The target is coproporphyrinogen III oxidase from Bacillales, possibly a single domain of it: MALLHEFYLIPSSIDVQDFYRTTKNNDAIIDSVNIHDDMITYIYDSLNWIPSRNPALRGMPHGQGIHYHGITLFDEHSSRDLLRIFTAWRDLFSNSPDIFQLKGQFIINRDEHEILYFDRNEIVDQFETMISMSNYLADGNYYLYYCGI

The starting design is a 65-residue minibinder: SEKLSESEKKRFLESFLLMSDAYLIFESFPEYRDKAMAQFGFYNEEAFKARYREITDKFKEYFLN

In silico complex, binder last:
């Protein structure tokens, strides 16, 4: 059982503010990817550089970054930065061994960092899906709907 | 069965506690409902309730079996 962040590509015609209530069986989902929380937290600071919208507020005002514990919407204003950031990470991790390690949180009672293990091809495939979905955003006909943990 | 790492359990527990606090506000203080939901990106009350239900079900699965 894994702690996953969820990304859904949906048409912009969808009523975003009702989408979560129906989302698990919603035929409107065009593509999706789940990314493990260990990876999201590792790249987290770079996600704060991406324009986003808050679907909970009237007019879905523009902002920056993600609601780690909630819902975030990406649109055409996000497309360039999503593409650039996920392409950079995809290219970086493509240089790794088949199984690679990243340093996680410091664990006080062990006086050491947690070691996080990833499969290179799995991570690269997830990031390629993010890149693919992000390309759809540029013409304004799609949203990328992010559900945090 | 299994399982989240210790780090994952900590991050999930933080998420669970934050959502539980917001849900208490949502249930108890009608004038703050929109703000409690907006903290998590929700405008729709039924969507917010569905999210809370999912989080509590995951808590049971991860911690209480």
């Amino acid at each position: 059982m894994a702690l996953l962040h969820e990304f859904y590509l949906i048409p912009s015609s969808i009523d975003v503010q009702d989408f979560y209530r129906t989302t698990k069986n919603n035929d409107a989902i065009i593509d999706s990817v789940n990314i493990h929380d260990d990876m999201i937290t590792y790249i987290y600071d770079s996600l704060n550089w991406i324009p986003s919208r808050n679907p909970a507020l009237r007019g879905m005002p523009h902002g920056q970054g993600i609601h780690y514990h909630g819902i975030t919407l990406f649109d055409e204003h996000s497309s360039r930065d999503l593409l650039r950031i996920f392409t950079a990470w995809r290219d970086l991790f493509s240089n790794s061994p088949d199984i690679f390690q990243l340093k996680g949180q410091f664990i006080i009672n062990r006086d050491e960092h947690e070691i996080l293990y990833f499969d290179r091809n799995e991570i690269v495939d997830q990031f390629e899906t993010m890149i693919s979905m992000s390309n759809y955003l540029a013409d304004g006909n799609y949203y990328l709907y992010y559900c945090g943990i | 069965s299994e399982k989240l790492s210790e780090s994952e359990k900590k991050r999930f527990l933080e998420s669970f506690l934050l959502m539980s606090d917001a849900y208490l506000i949502f249930e108890s203080f009608p004038e703050y409902r929109d703000k409690a939901m907006a903290q998590f990106g929700f405008y729709n009350e039924e969507a917010f309730k569905a999210r809370y239900r999912e989080i509590t079900d995951k808590f049971k699965e991860y911690f209480l079996n």

The site combines acidic target residues (D37, D38, E114), nonpolar surface around L3 and Y20, a loop carrying H69, G70 and I71, and the last residue shown, I149. Binder helix 1 faces the acidic patch and target L3, helix 2 meets the loop, and helix 3 lies against target Y20.

All structures, and all gains, losses and neutral effects, are computational estimates rather than measurements. Each variant changes the running best binder, which is initially the starting design.

A47D+R51Q scores far below the start. Both positions lie in helix 3, where A47 rests against target R21, while R51 contacts target Y20 and hydrogen-bonds to the backbone of target G148 and I149. The variant cannot be placed reliably. A shorter, neutral glutamine may fail to maintain the arginine's bonds, although the new aspartate could also contribute.

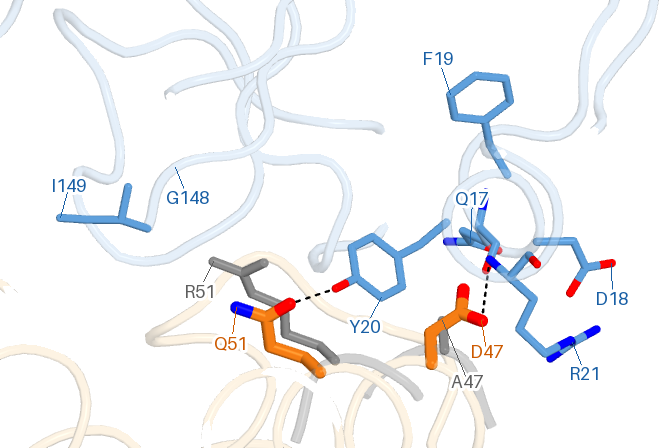
A47D+R51Q near target Y20, R21 and I149, with old side chains gray, new ones orange and target residues blue. These views use one predicted model apiece and draw its polar contacts as dashes; a bond that most other predictions lack is treated as absent in the text.

With S7D+F12D, the modelled interface deteriorates sharply, leaving no dependable binding position. In helix 1, S7 originally hydrogen-bonds to target E114 and F12 covers target L3. Either change is a plausible cause, since one puts a negative charge beside a glutamate and the other puts it against a hydrophobic side chain.

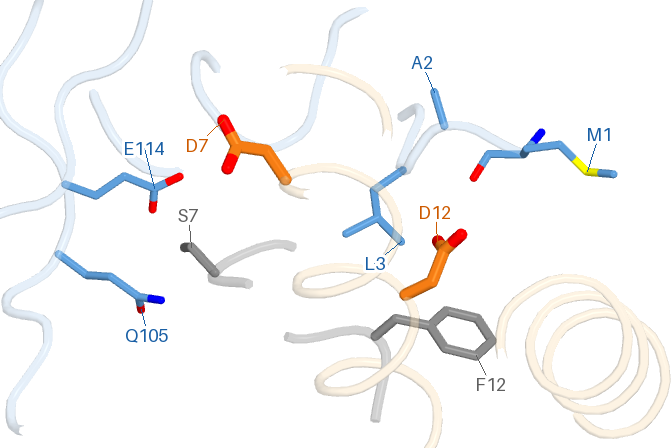
S7D+F12D with target L3, Q105 and E114.

S7G+A50L scores above the start and becomes the running best. In helix 3, leucine keeps the alanine's contact with target Y20 and also reaches target R21. In helix 1, glycine bonds to target E114 through its backbone. Further hydrogen bonds join the binder's E6 backbone to target E114, binder S5 to target D38 and binder R11 to target T41. Closer seating of helix 1 and fuller packing by helix 3 may both help.

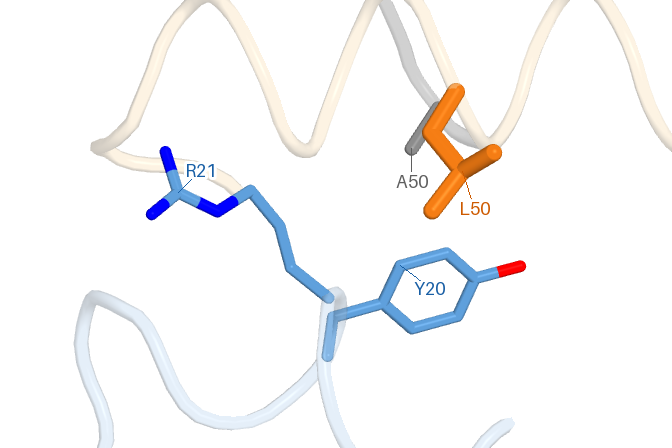
A50L beside target Y20 and R21.

E45P+R51F is expected to reduce affinity. Position 45, early in helix 3, has no lasting target contact with either residue. Phenylalanine at 51 lies against target Y20, G70 and C147 but gives up the arginine's hydrogen bonds. The cost could come from that exchange or from proline's constraint on the backbone.

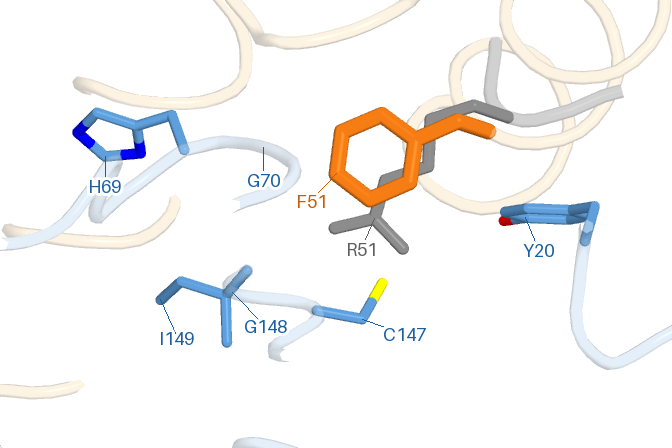
R51F among target Y20, G70 and C147.

E2R+R51Q scores far below the running best. Near the binder's amino terminus, position 2 loses its backbone hydrogen bond to target M1. Glutamine at 51 only grazes target Y20 and I149, and binder E54 also loses its packing against that tyrosine. Both variants containing Q51 thus fare badly, suggesting that glutamine replaces neither the bonding nor the packing of arginine.

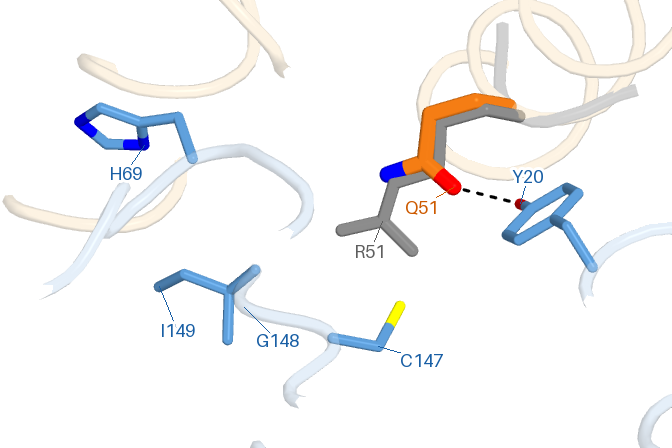
R51Q with target Y20, G148 and I149.

G7H+S15Q, both in helix 1, makes the modelled interface deteriorate. Histidine hydrogen-bonds to target D38 and E114, but binder S5 and E6 lose their bonds to those same residues. Glutamine at 15 keeps the serine's bond to the target I149 backbone while trading its bond to target H69 for packing. The larger side chains appear to displace useful interactions as they make their own.

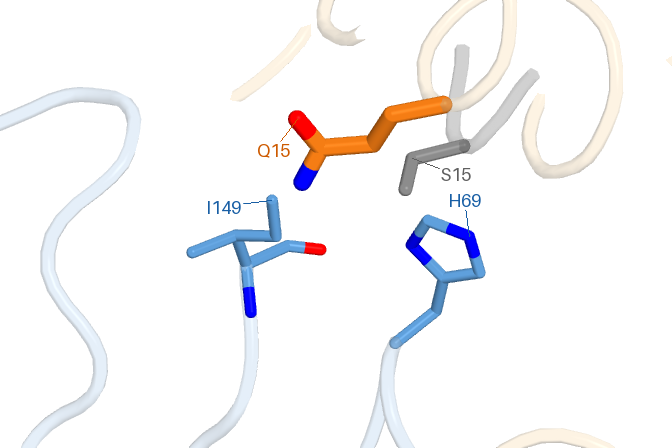
S15Q beside target H69 and I149.

R11Y+I55A is expected to reduce affinity greatly, and it yields no trustworthy model of the complex. Binder I55, in helix 3, only brushes target I149. Binder R11, in helix 1, forms salt bridges with target D37 and D38 and hydrogen bonds with target T41, Y68 and Q105. Neutral tyrosine cannot supply the salt bridges, which makes it the likelier cause.

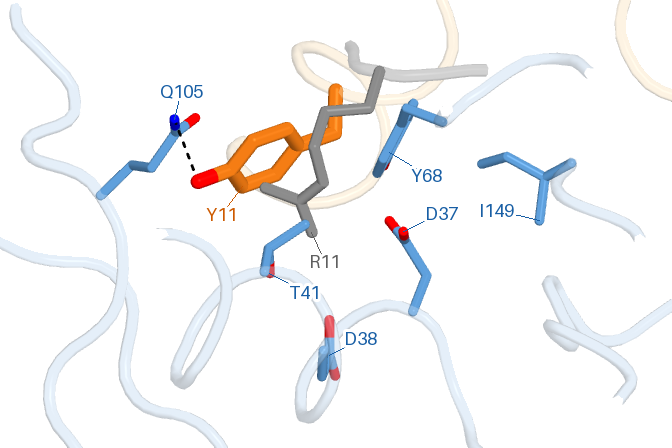
R11Y among target D37, D38, T41 and Y68.

R51E+E54Q scores far below the running best, with no reliable placement. Both original helix 3 residues lie against target Y20 and hydrogen-bond to it. Glutamate at 51 reverses the charge and cannot donate hydrogen bonds to backbone oxygens, so it probably suits the region around target G148 and I149 poorly. The effect of E54Q cannot be separated out.

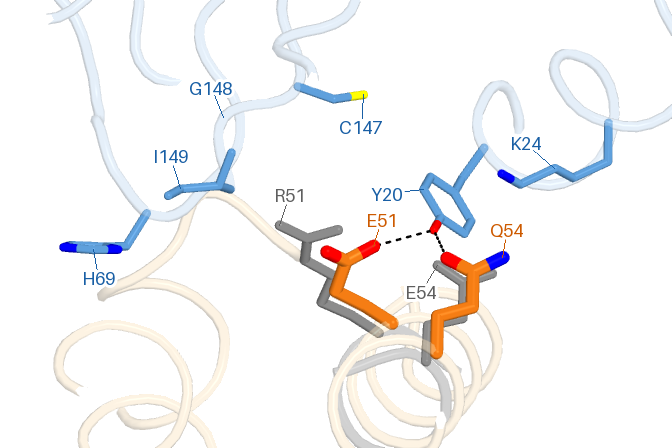
R51E+E54Q near target Y20, K24 and I149.

Under G7S+E14K, the modelled interface deteriorates. Position 14 in helix 1 loses only a marginal contact with target H69. The restored serine bonds to target E114, but the hydrogen bonds that binder S5, E6 and R11 gained with S7G+A50L disappear. Because L50 is still present, this reversal suggests that those bonds depend on glycine, though the lysine may also affect the outcome.

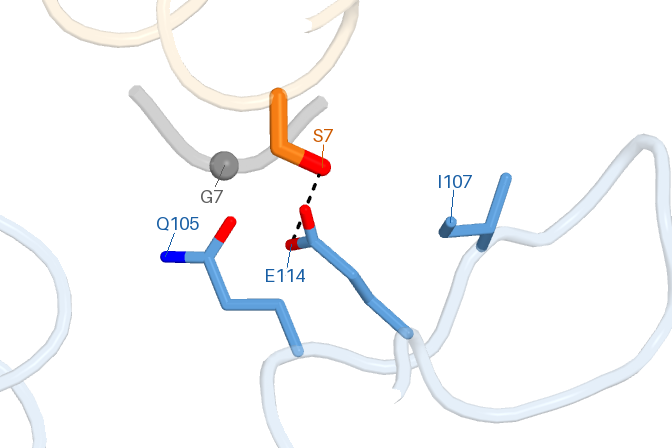
G7S with target Q105, I107 and E114.

E6Y+E8I scores below the running best. At the start of helix 1, tyrosine lies against target Q105 and I107 and preserves the backbone bond to target E114. Isoleucine at 8 removes a negative charge near target D38 and still touches target L3, but cannot hydrogen-bond to that leucine's backbone as glutamate does. The bond may be worth more than the relief from repulsion.

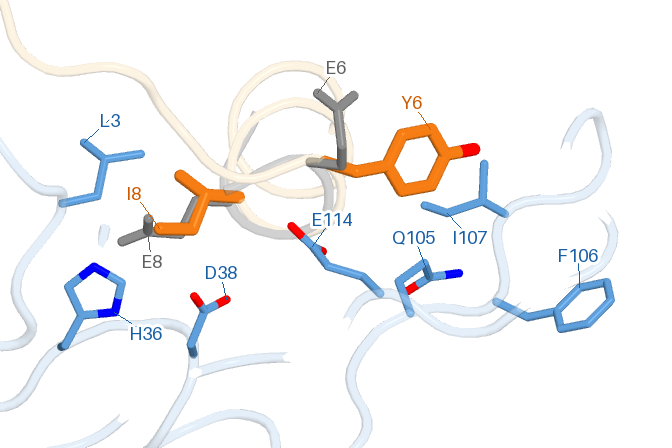
E6Y+E8I near target L3, D38, Q105 and I107.

L4R+F40P is expected to reduce affinity severely, and the binder's position becomes uncertain. L4, in the binder's opening loop, normally touches target A2. In helix 2, F40 rests on target H69 and pairs its backbone with that of target I71. Proline has neither an aromatic ring nor an amide hydrogen, so it could disrupt both interactions, in addition to any cost of the arginine.

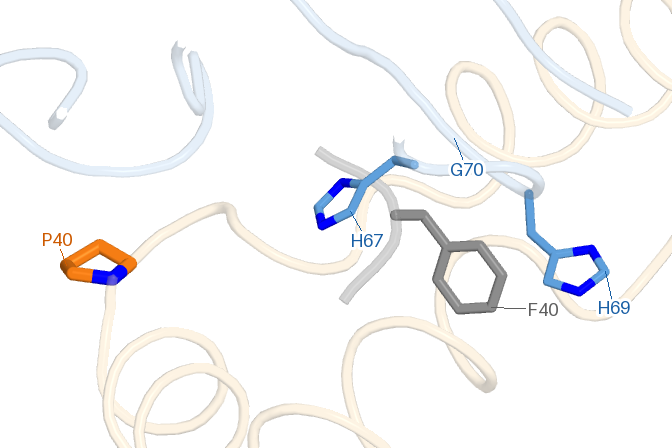
F40P overlaid on the earlier design's pose, with target H67, H69 and G70.

With Y43S+R51F, the modelled interface improves, and both changes are carried forward. In the loop before helix 3, serine replaces the tyrosine's packing against target Q17 with a hydrogen bond and still touches target A56. Binder F51 settles against target Y20, H69 and G70, so aromatic packing can evidently stand in for the arginine's bonds. Since R51F loses with E45P and wins here, the accompanying change seems decisive, and the effect of phenylalanine alone remains unknown.

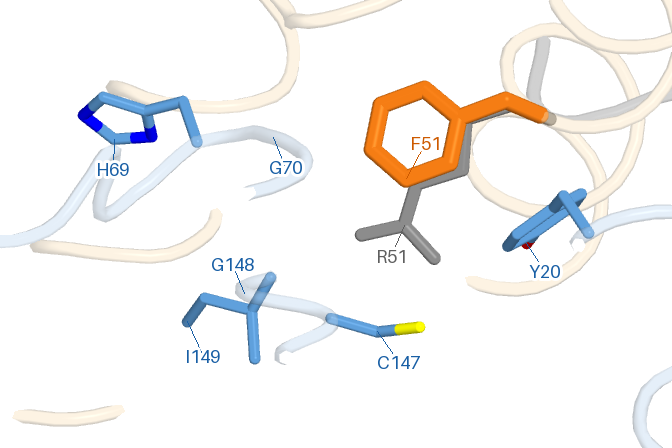
R51F among target Y20, H69 and G70.

A38E+N44S scores below this new running best. Glutamate at 38 in helix 2 keeps the backbone bond to target N54 and adds contact with target A56 and L57. In the following loop, serine at 44 loses the asparagine's hydrogen bond to target D18, perhaps because it is too short. That loss, with reduced packing by binder E6 and F51, may outweigh the added contact.

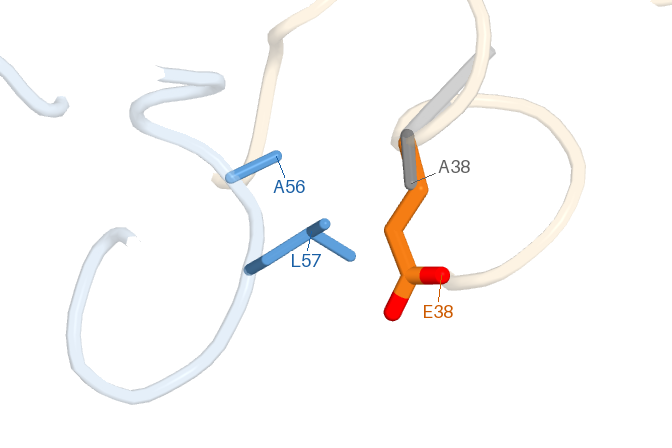
A38E beside target A56 and L57.

For A38Y+F40H, both in helix 2, the modelled interface deteriorates greatly. Tyrosine reaches target A56 and L57. Histidine retains the backbone pairing with target I71, but replaces the phenylalanine's packing against target H69 and G70 with a hydrogen bond to the loop's backbone. A nonpolar ring may suit this surface better. Binder L4, S5 and E6 also lose contacts, hinting at a wider shift.

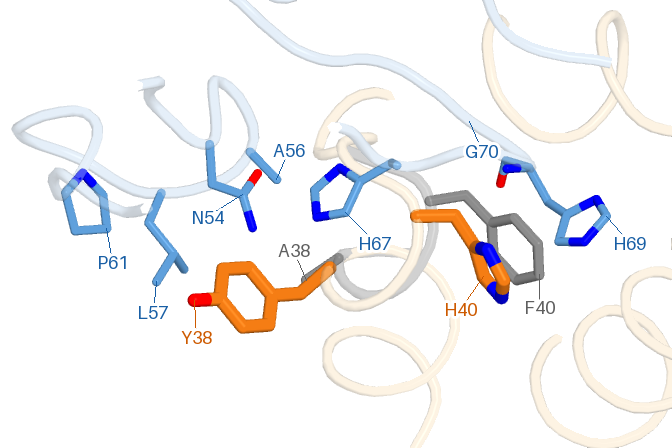
A38Y+F40H with target A56, L57, H69 and G70.

F12L is expected to enhance affinity and joins the running best. Both side chains reach from helix 1 to target L3. With leucine, binder I55 gains packing against target I149, while binder S15 and F51 lose theirs against target H69. The gain belongs to this single change, perhaps because a smaller hydrophobic residue lets the helices settle differently, but the contacts do not clearly explain it.

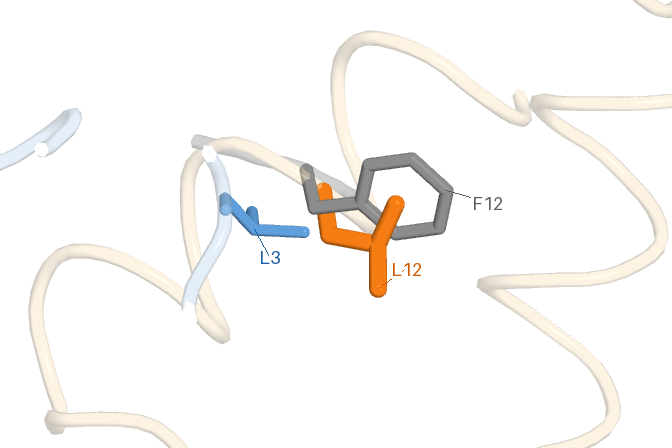
F12L beside target L3.

G7M+E8N scores far below the running best. Methionine spreads over target Q105, I107 and E114, but the glycine's backbone bond is gone. Asparagine bonds to target D37 and D38 in place of the glutamate's partners, target L3 and H36. Contacts of binder L4, S5 and E6 shift too, suggesting that the start of helix 1 is pushed out of its preferred position.

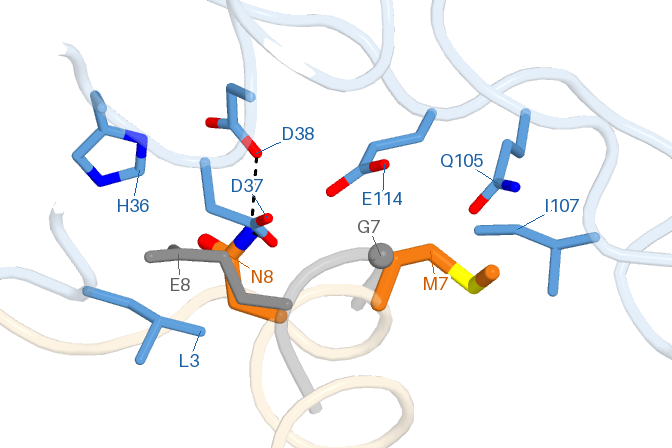
G7M+E8N with target L3, H36, D37, D38 and E114.

E6Y scores about level with the running best and is not kept. Tyrosine exchanges packing against target E114 for target Q105, while the contact with target I107 and the backbone bond to target E114 persist. This tolerance points to E8I as the likely liability in E6Y+E8I, although that pair was tested on an earlier design.

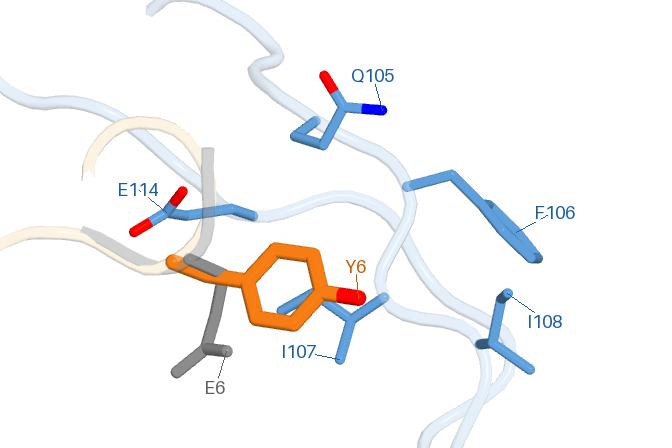
E6Y near target Q105, I107 and E114.

E6R+I55W is expected to reduce affinity substantially. Arginine keeps the glutamate's contacts but brings a positive charge close to target R110. In helix 3, tryptophan touches target I149 just as isoleucine does. Repulsion or the bulk of the indole could be responsible, but such similar contacts do little to explain so large a drop.

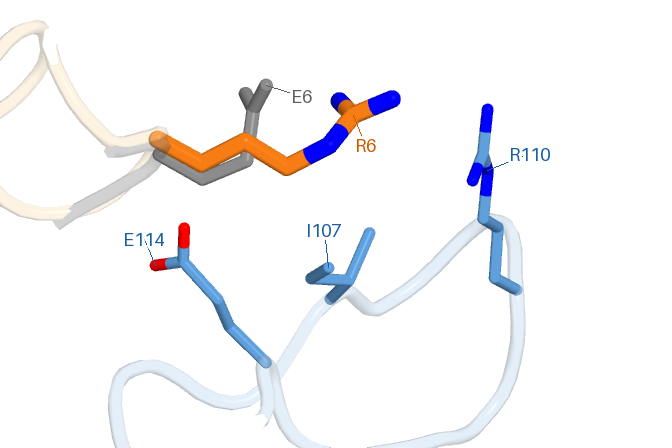
E6R with target I107, R110 and E114.

With A38P+F51W, the modelled interface deteriorates. Proline keeps the backbone bond to target N54 and touches target A56 and L57, while tryptophan adds target H69 and I149 to the phenylalanine's partners. The added contacts do not account for a decline, which may reflect strain from proline in helix 2 or crowding by the larger ring.

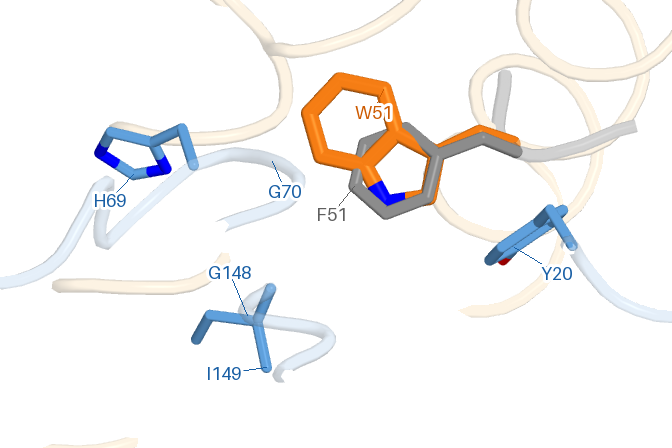
F51W among target Y20, H69, G70 and I149.

The best design overall carries S7G+F12L+Y43S+A50L+R51F, scores far above the start and has a confidently predicted interface: SEKLSEGEKKRLLESFLLMSDAYLIFESFPEYRDKAMAQFGFSNEEAFKLFYREITDKFKEYFLN

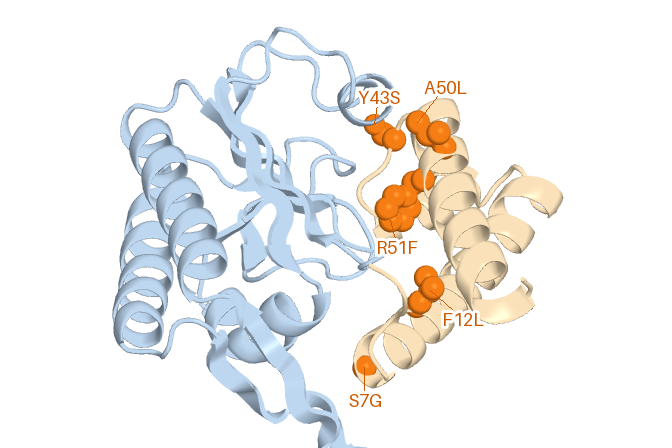
The final complex, with the target pale blue, the binder pale orange and side chains that differ from the start as orange spheres.

Against this target, the predictions favor a helix 1 rich in polar interactions. Binder R11 supplies a positive charge for target D37 and D38, binder E8 bonds to target H36 and the L3 backbone, and binder S15 bonds to target H69 and I149. Glycine at 7 appears to let the backbone engage target E114. Leucine is preferred to phenylalanine at 12, against target L3, and position 6 accepts glutamate or tyrosine. Only these last two preferences rest on single changes; the others are inferred from pairs and contacts.

Across the rest of the site, the predictions favor nonpolar packing bordered by hydrogen bonds. Binder F40 covers target H69 and G70 while pairing its backbone with target I71, and binder F42, L50 and F51 gather around target Y20. Arginine is also workable at 51. The small polar binder residues S43 and N44 bond to target Q17 and D18.

The predictions disfavor variants that remove R11 or F40, replace E8, enlarge G7, put aspartate at 12, or place glutamine or glutamate at 51. They also argue for caution with prolines in helices and positive charge near target R110. Larger side chains at binder position 38 add contact without yielding a better variant, so extra surface seems a poor trade for interactions already in place.